Target, an Impact N-terminal domain-containing protein from Mesomycoplasma (possibly a single domain of it): MEKTITQEASFSFEIKKSRFISLSFIIKSEASFNFLIEKIKKDYKNATHIVFGICFSLYNCKFSDGNEPKGSAGKQIFHILHTQKIINSLIVIIRFINGGKLGLGLLQNSYKKAAQEVLKLSKINNLKIWFPYQIEIQIKNLPLILQVIKKNNCKIKKKEFFKTVKIEFECETDLDENFGFTFQKLKK

Starting design, a 63-residue minibinder: MREEIEAKYFREAREVQRANAGASPLELFPLLMEVFRRHLAELRRHGIPPRKPGEQYEPIEEQ

A model of the two together, with the target as the first chain:
């Protein structure tokens, strides 16, 4: 099941005269991500130790190693997000250097630590997906339908009363079970 | 000179975080980017290039 963060957070640590600062953001659209990233690229192109990773779905992820060696930074963020099935969650990491160099192994592990620790502070939960439905029933069946809706943690959006009752509602779970009724799944 | 400039902005980044404990990432990020901007500007004023590939090799992000 896909997950997402519910809190934006920051974390930092220092190792061998480098300071790693990680930030998490709730980003629900590629458009919002593009605006942020284009601003970073415009203002700090080719001169920054700013890396990121995000998945909009398990099949649409983006990352950048920035000025770090290939695969050492943003790719580590991507791997963590993808393996844990975390989407709509941007991790940005900034590195400040006060002399010295980190070996590649320590550099990769430092980026991993920064990403993992900020995710712990970000309160990861299952993604709540609402499935919209409608059904048309005879009024004598209304109490039973309302019971099914309540039992499945659904939210009624509209009720229309004619010779029959038309109910539009949305649920946190996909209604695959047969409750003696055929629910019509709506499109967004 | 590079070391002095790096040490200055390293400390400033630490101080920005300390002074803004409890700030959200949305509030903190611009402050850290301003520190970094000033770091790069000071390097440029002294004719010092940013760290090169091989020190912090520049990868190409996916876009």
């Amino acid at each position: 099941m896909e997950k997402t963060i519910t809190q934006e957070a920051s974390f930092s640590f220092e190792i061998k005269k480098s300071r790693f600062i990680s930030l998490s953001f709730i980003i629900k659209s590629e458009a919002s991500f593009n605006f942020l990233i284009e601003k970073i690229k415009k203002d700090y192109k080719n001169a920054t130790h700013i890396v990121f990773g995000i998945c909009f779905s398990l099949y649409n992820c983006k990352f950048s190693d920035g000025n770090e060696p290939k695969g050492s930074a943003g790719k580590q963020i991507f791997h963590i997000l993808h393996t844990q099935k975390i989407i709509n969650s941007l991790i940005v990491i900034i590195r400040f250097i006060n002399g010295g160099k980190l070996g590649l192994g320590l550099l990769q592990n430092s980026y991993k630590k920064a990403a993992q620790e900020v995710l712990k502070l970000s309160k990861i939960n299952n993604l709540k997906i609402w499935f919209p439905y409608q059904i048309e029933i005879q009024i004598k069946n209304l109490p039973l339908i309302l019971q099914v809706i309540k039992k499945n943690n659904c939210k009624i959006k509209k009720k229309e009363f004619f010779k029959t009752v038309k109910i539009e509602f949305e649920c946190e779970t996909d209604l695959d079970e047969n409750f003696g009724f055929t629910f019509q799944k709506l499109k967004k | 000179m590079r070391e002095e400039i790096e040490a200055k902005y390293f400390r400033e980044a630490r101080e920005v975080q300390r002074a803004n404990a409890g700030a959200s990432p949305l509030e903190l990020f611009p402050l850290l980017m301003e520190v970094f901007r000033r770091h790069l500007a000071e390097l440029r004023r002294h004719g010092i290039p940013p760290r090169k590939p091989g020190e912090q090799y520049e990868p190409i992000e996916e876009q």

The site centres on a hydrophobic face of the target's strands, formed by Ile21, Leu23, Phe25, Ile50, Val92, Ile94 and Phe96. Target Ser12, Glu14 and Arg19 provide a polar edge, and loops around target Asn67 and Leu102 extend the surface. The binder covers the strands with two helices, followed by a long C-terminal loop. All structures and binding outcomes described here are computational predictions, not assay results.

## Design 1

Binder glutamates 61 and 62 are both changed to phenylalanine. These loop residues have no steady contact with the target. With the edits in place, the binder is predicted to bind far worse than the starting design. No reliable pose emerges, and the contacts offer no explanation, although two aromatic rings may suit an exposed tail poorly.

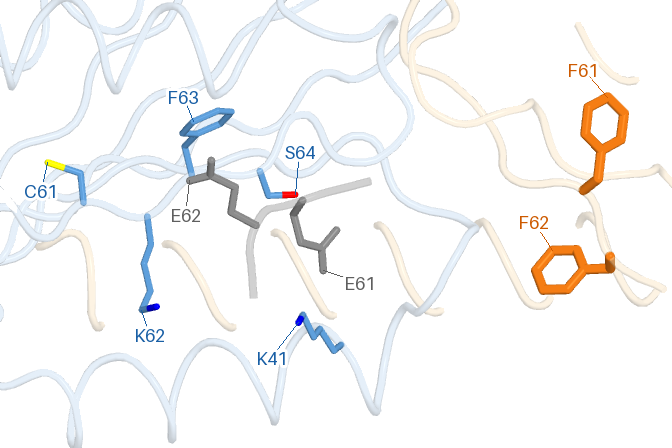
Glutamates 61 and 62 to phenylalanine, overlaid on the earlier pose near target Lys41, Lys62 and Phe63, with old side chains gray, new ones orange and target residues blue. Here and below, any dashes link polar atoms that lie close in one sampled model; some don't hold up in repeat predictions, and the text doesn't count them.

## Design 2

The edits are alanine 7 to leucine in helix 1 and arginine 37 to glutamate in helix 2. The alanine grazes target Asn98, and the arginine rests against target Tyr44. The computed effect is unfavorable for binding relative to the start. The leucine now packs against target Asn98, and the glutamate adds a hydrogen bond to target Tyr44. These added contacts do not explain the loss.

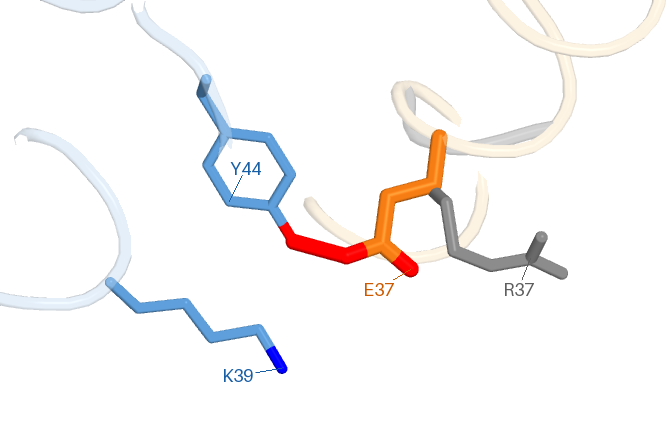
Arginine 37 to glutamate, with target Lys39 and Tyr44.

## Design 3

This design changes glutamate 6 to aspartate, valine 35 to lysine and arginine 37 to asparagine. Binder Glu6 hydrogen-bonds to the backbone of target Gly99, while the two helix 2 residues lie against target Phe96 and Tyr44, respectively. Predicted binding gets much worse than at the start. The binder cannot be placed with confidence, perhaps partly because a charged lysine is a poor partner for the hydrophobic patch around target Phe96.

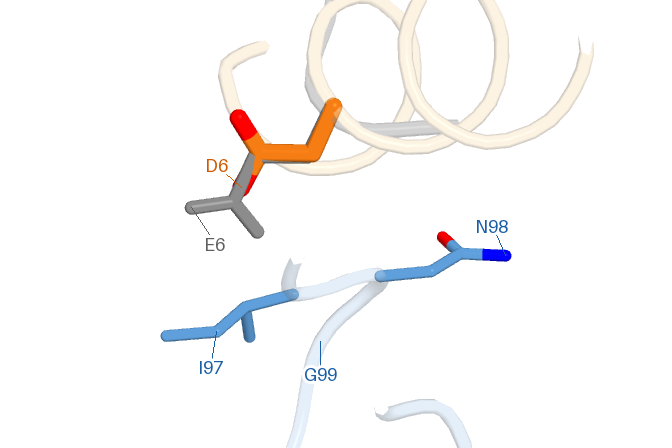
Glutamate 6 to aspartate, overlaid on the earlier pose beside target Ile97, Asn98 and Gly99.

## Design 4

Glutamate 6 to aspartate is combined with leucine 26 to methionine and glutamate 58 to serine. Binder Glu6 bonds to target Gly99, Leu26 in helix 2 meets target Phe25, and binder Glu58 has no steady partner. With these edits, the binder is expected to bind worse than the start. The pose shifts, and the methionine also reaches target Leu36. The aspartate loses the hydrogen bond, plausibly because it is one methylene shorter, which may contribute to the decline.

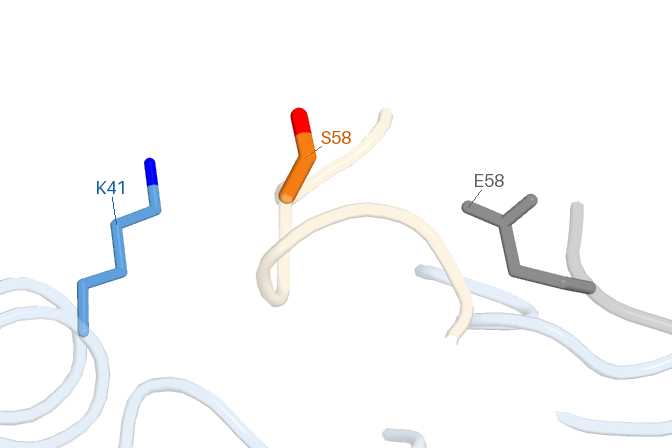
Glutamate 58 to serine near target Lys41, with the old binder overlaid on the new pose.

## Design 5

The edits are methionine 33 to valine in helix 2 and proline 59 to glycine in the loop. The methionine contacts target Tyr44 and Ile50 and hydrogen-bonds to that tyrosine through its backbone; the proline makes no lasting contact. The modelled effect is favorable for binding, and this design replaces the start as the running best. The valine only brushes target Ile50, but binder Phe29 gains target Leu36 and binder Pro53 gains target Asn67. A smaller side chain or a more flexible loop may let neighbouring residues settle more closely.

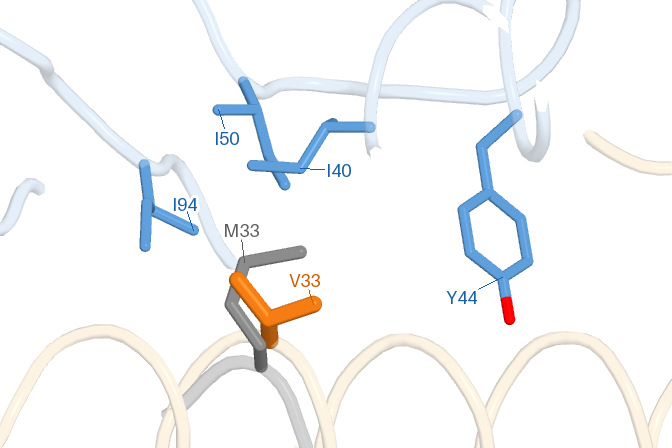
Methionine 33 to valine, with target Ile40, Tyr44, Ile50 and Ile94.

## Design 6

Arginine 37 to isoleucine is paired with proline 53 to serine. The arginine touches target Tyr44, and the loop proline touches target Asn67. For this pair, predicted binding falls far below the running best. No dependable pose is found; losing the proline's rigidity or placing a β-branched residue in the helix could be responsible.

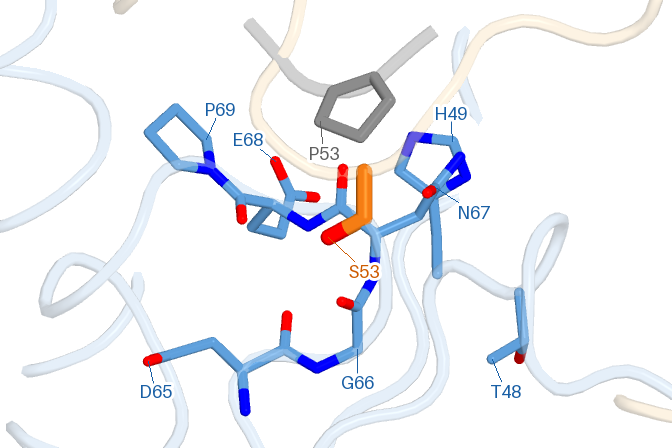
Proline 53 to serine, overlaid on the earlier pose near target His49, Asn67 and Pro69.

## Design 7

The edits are phenylalanine 10 to serine and valine 33 to leucine. The phenylalanine, in helix 1, nestles among target Glu14, Lys17, Ser18, Arg19, Phe96 and Asn98, while the valine skims target Ile50. With both edits in place, the binder is predicted to bind far worse. The leucine reaches target Tyr44 and Ile50, but the serine keeps only glancing contacts, and binder Gln17 loses its hydrogen bond to target Arg19. A small polar side chain probably cannot fill the space left by the ring.

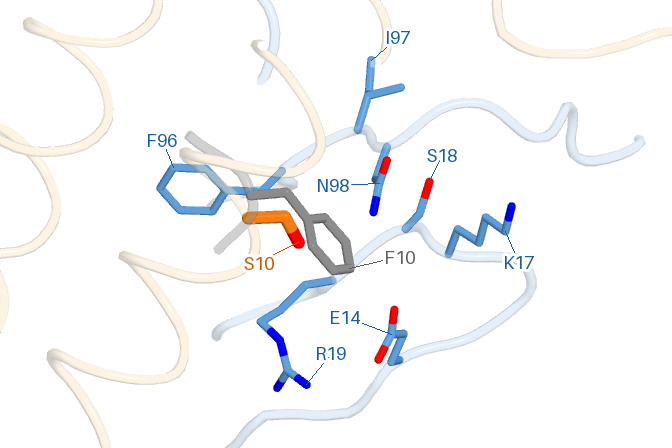
Phenylalanine 10 to serine, with target Lys17, Arg19, Phe96 and Asn98.

## Design 8

Valine 33 to leucine, beside target Ile50, now accompanies alanine 13 to isoleucine, where helix 1 meets target Phe96. The computed effect is about neutral for binding, and the running best is unchanged. The isoleucine adds contact with target Ile21, and the leucine lies against target Tyr44. Unless these edits offset each other, Leu33 is tolerated in the binder, which points to the serine as the likelier problem in design 7.

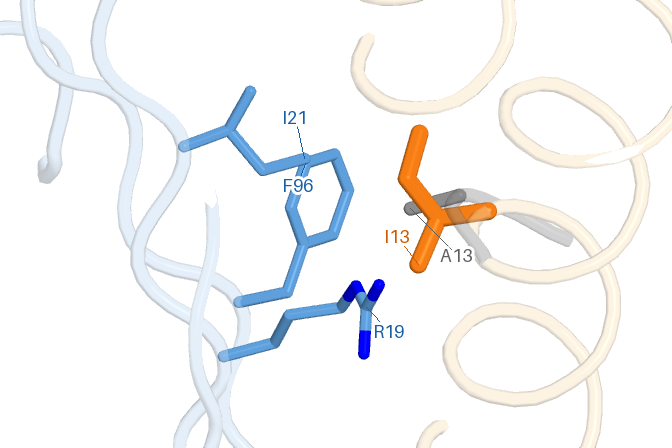
Alanine 13 to isoleucine, with target Arg19, Ile21 and Phe96.

## Design 9

Three loop residues change: tyrosine 57 to glutamate, isoleucine 60 to phenylalanine and glutamine 63 to arginine. The tyrosine contacts target Pro69, the isoleucine contacts target Leu104, and the glutamine has no steady partner. Here predicted binding gets better, and all three edits enter the running best.

The glutamate forms a salt bridge with target Arg95 and hydrogen bonds to the backbone of target Leu102 and Gly103, while the phenylalanine takes over the contact with target Pro69. This polar anchoring may outweigh the like charge of nearby target Glu68 and the hydrogen bonds lost by binder Glu6 and Gln56, although no edit is tested alone.

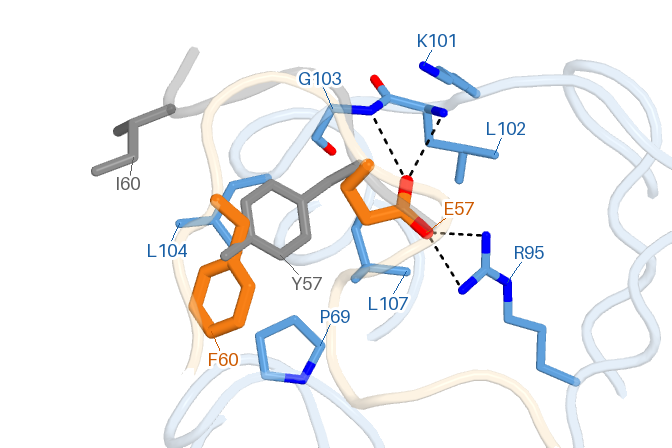
Tyrosine 57 to glutamate and isoleucine 60 to phenylalanine, with target Pro69, Arg95, Leu102 and Gly103.

## Design 10

The edits are leucine 40 to proline and glutamate 57 to glutamine. The leucine lightly touches target Ala47 and Thr48, and the glutamate holds target Arg95, Leu102 and Gly103. So edited, the binder is expected to bind far worse than the running best. The proline meets target Asn46, and the neutral glutamine keeps neither the salt bridge nor the glutamate's hydrogen bonds. Proline may also distort helix 2, so either edit could be costly.

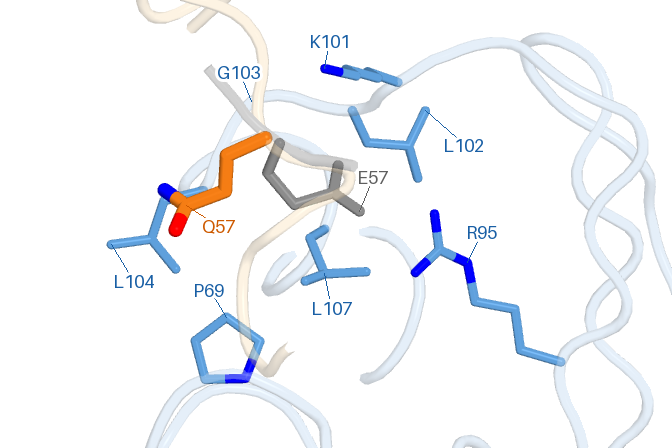
Glutamate 57 to glutamine, with target Pro69, Arg95, Leu102 and Gly103.

## Design 11

This design changes leucine 32 to lysine, arginine 44 to leucine and lysine 52 to asparagine. In helix 2, Leu32 sits on target Ile21 and Ile94, while Arg44 has no stable contact; binder Lys52 grazes target Asn67. The predicted effect is strongly unfavorable for binding. The pose is uncertain, but burying a charge against two isoleucines is a plausible cause.

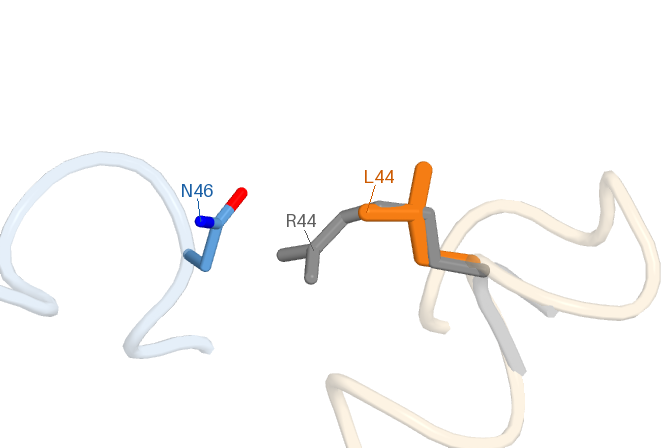
Arginine 44 to leucine, overlaid on the earlier pose near target Asn46.

## Design 12

The edits are glutamine 17 to lysine, phenylalanine 36 to tyrosine and arginine 37 to isoleucine. The glutamine, in helix 1, hydrogen-bonds to target Ser12 and Arg19. The phenylalanine, in helix 2, fits against target Thr48, His49, Ile50 and Phe96, and the arginine now lacks a steady contact. Modelled binding gets much worse, with no trustworthy pose. Lysine may be repelled by target Arg19, and the tyrosine hydroxyl may be hard to accommodate.

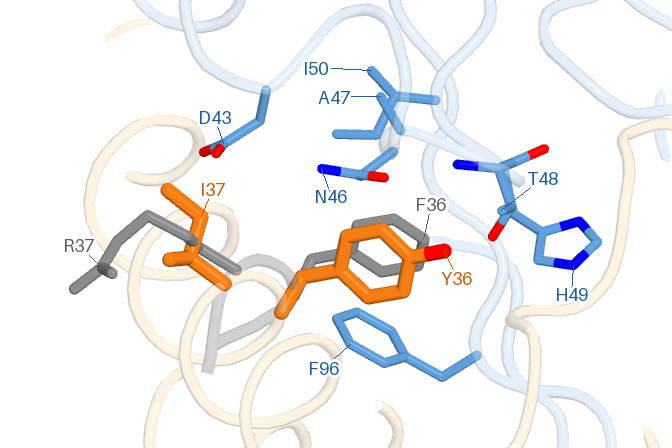
Phenylalanine 36 to tyrosine and arginine 37 to isoleucine, overlaid on the earlier pose near target Thr48, His49, Ile50 and Phe96.

## Design 13

Alanine 13 to leucine is paired with leucine 32 to tyrosine. Binder Ala13 faces target Phe96, and binder Leu32 covers target Ile21 and Ile94. With this pair in place, the binder is predicted to bind far worse. The pose moves, the tyrosine exchanges target Ile94 for Phe96, and binder Gln17 bonds to target Ser10 instead of Ser12 and Arg19. Two larger side chains beside target Phe96 may crowd the helices out of position.

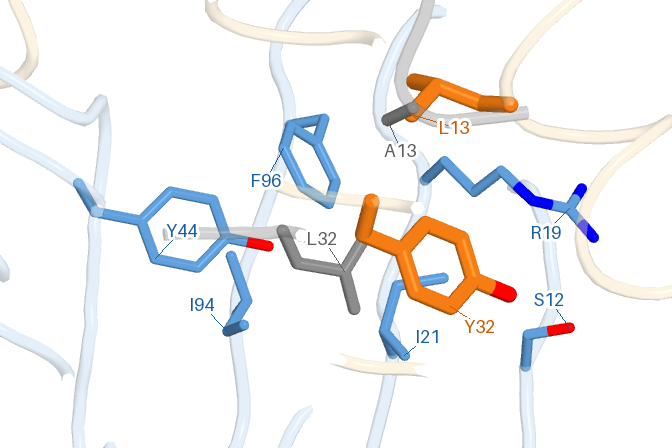
Leucine 32 to tyrosine and alanine 13 to leucine, with target Ile21, Ile94 and Phe96.

## Design 14

The edits are glutamate 6 to histidine and proline 53 to phenylalanine. The glutamate now only skims target Ile97, Asn98 and Gly99, and the proline rests on target Asn67. The computed effect is highly unfavorable for binding. The histidine remains peripheral, and the phenylalanine meets target His49. Binder Arg51 and Glu57 lose their hydrogen bonds to target Asn67 and Gly103, respectively, suggesting that the loop is dislodged.

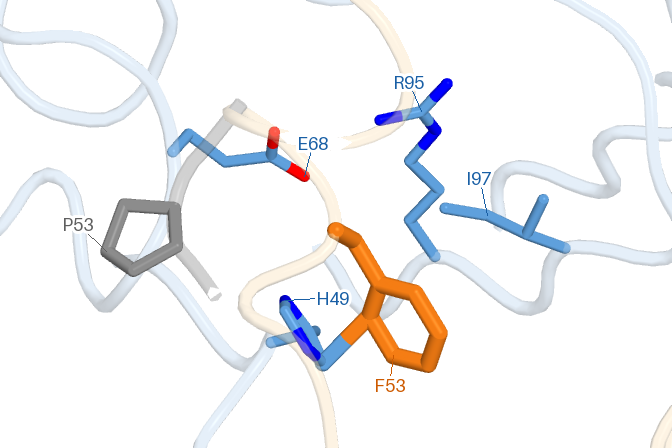
Proline 53 to phenylalanine near target His49, Glu68 and Arg95, with the old binder overlaid on the new pose.

## Design 15

This design changes arginine 14 to lysine and arginine 51 to lysine. The first, in helix 1, forms a salt bridge with target Glu14 beside the like-charged target Arg19; the second bonds through its backbone to target Asn67. Predicted binding gets better, and both edits join the running best. The lysines preserve these interactions, binder Gly54 gains a backbone-to-backbone hydrogen bond with target Asn67, and binder Glu57 no longer lies close to target Glu68. A better-seated loop may account for the gain, though the contacts do not show why lysine would promote it.

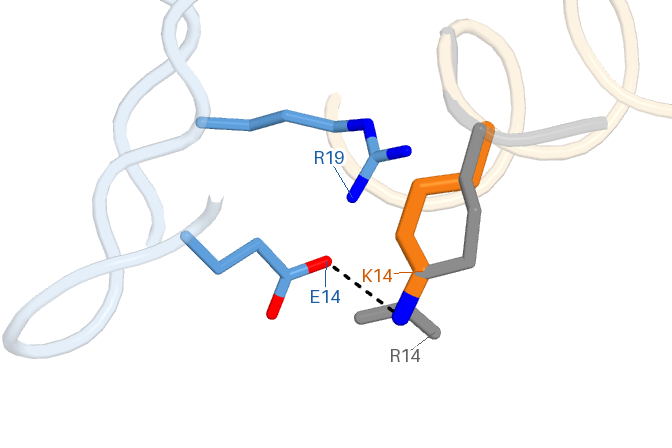
Arginine 14 to lysine, with target Glu14 and Arg19.

## Design 16

The loop edits are glycine 54 to phenylalanine and glutamate 62 to glutamine. The glycine bonds to the backbone of target Asn67, and the glutamate brushes target Gly103. With these edits, the binder is expected to bind far worse. The pose changes, the phenylalanine finds no steady partner, and binder Gln56 loses target Ile97 and Gly100. The loop may need a backbone conformation that glycine adopts more readily.

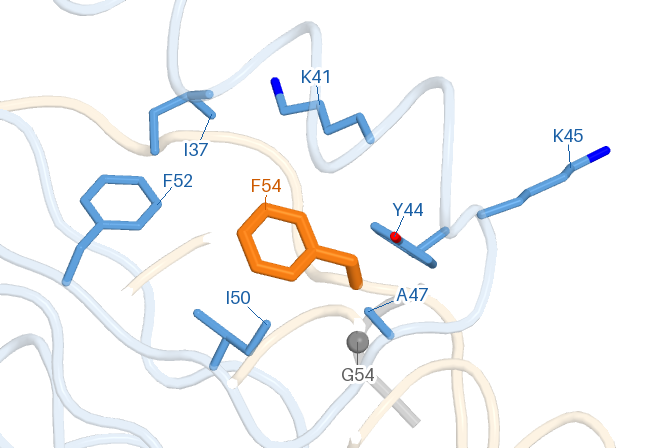
Glycine 54 to phenylalanine, with target Lys41, Tyr44 and Ile50 and the old binder overlaid on the new pose.

## Overall best and target preferences

Design 15 is the overall best and is predicted to bind far better than the start. It carries the edits of designs 5, 9 and 15, giving binder Lys14, Val33, Lys51, Glu57, Gly59, Phe60 and Arg63.

Final sequence: MREEIEAKYFREAKEVQRANAGASPLELFPLLVEVFRRHLAELRRHGIPPKKPGEQEEGFEER

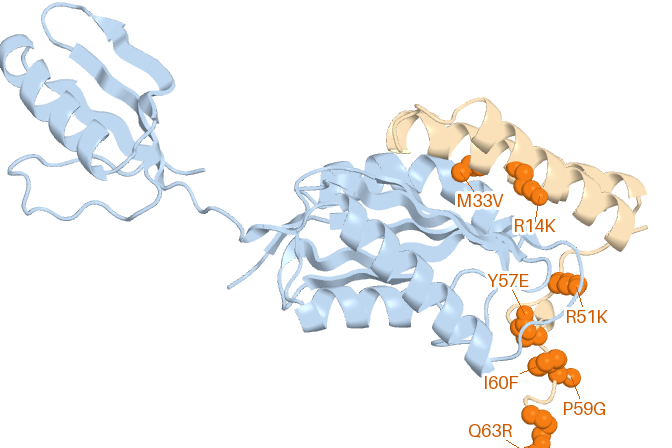
The whole final complex, with the target pale blue, the binder pale orange and side chains that differ from the start shown as orange spheres.

Because the edits come in groups, preferences at single positions are inferences. The predictions favor a closely fitted hydrophobic face over the target's strands, with aromatic rings at binder positions 10, 29 and 36, leucine at 32, and nonpolar support at 13, 25, 26 and 35. At the polar edge, they favor binder Gln17 for hydrogen bonding to target Ser12 and Arg19, and a positive side chain at binder position 14 opposite target Glu14. In the binder's loop, they favor glycine at 54 beside target Asn67, a carboxylate at 57 for target Arg95 and the nearby backbone, and phenylalanine at 60 against target Lys101 to Gly103.

The predictions disfavor designs that put charge at binder positions 32 or 35, shrink position 10, enlarge 13 and 32 together, introduce proline at 40, or place bulky aromatics at 53, 54, 61 and 62. Added contacts alone do not reliably improve predicted binding, particularly when existing polar anchors are lost.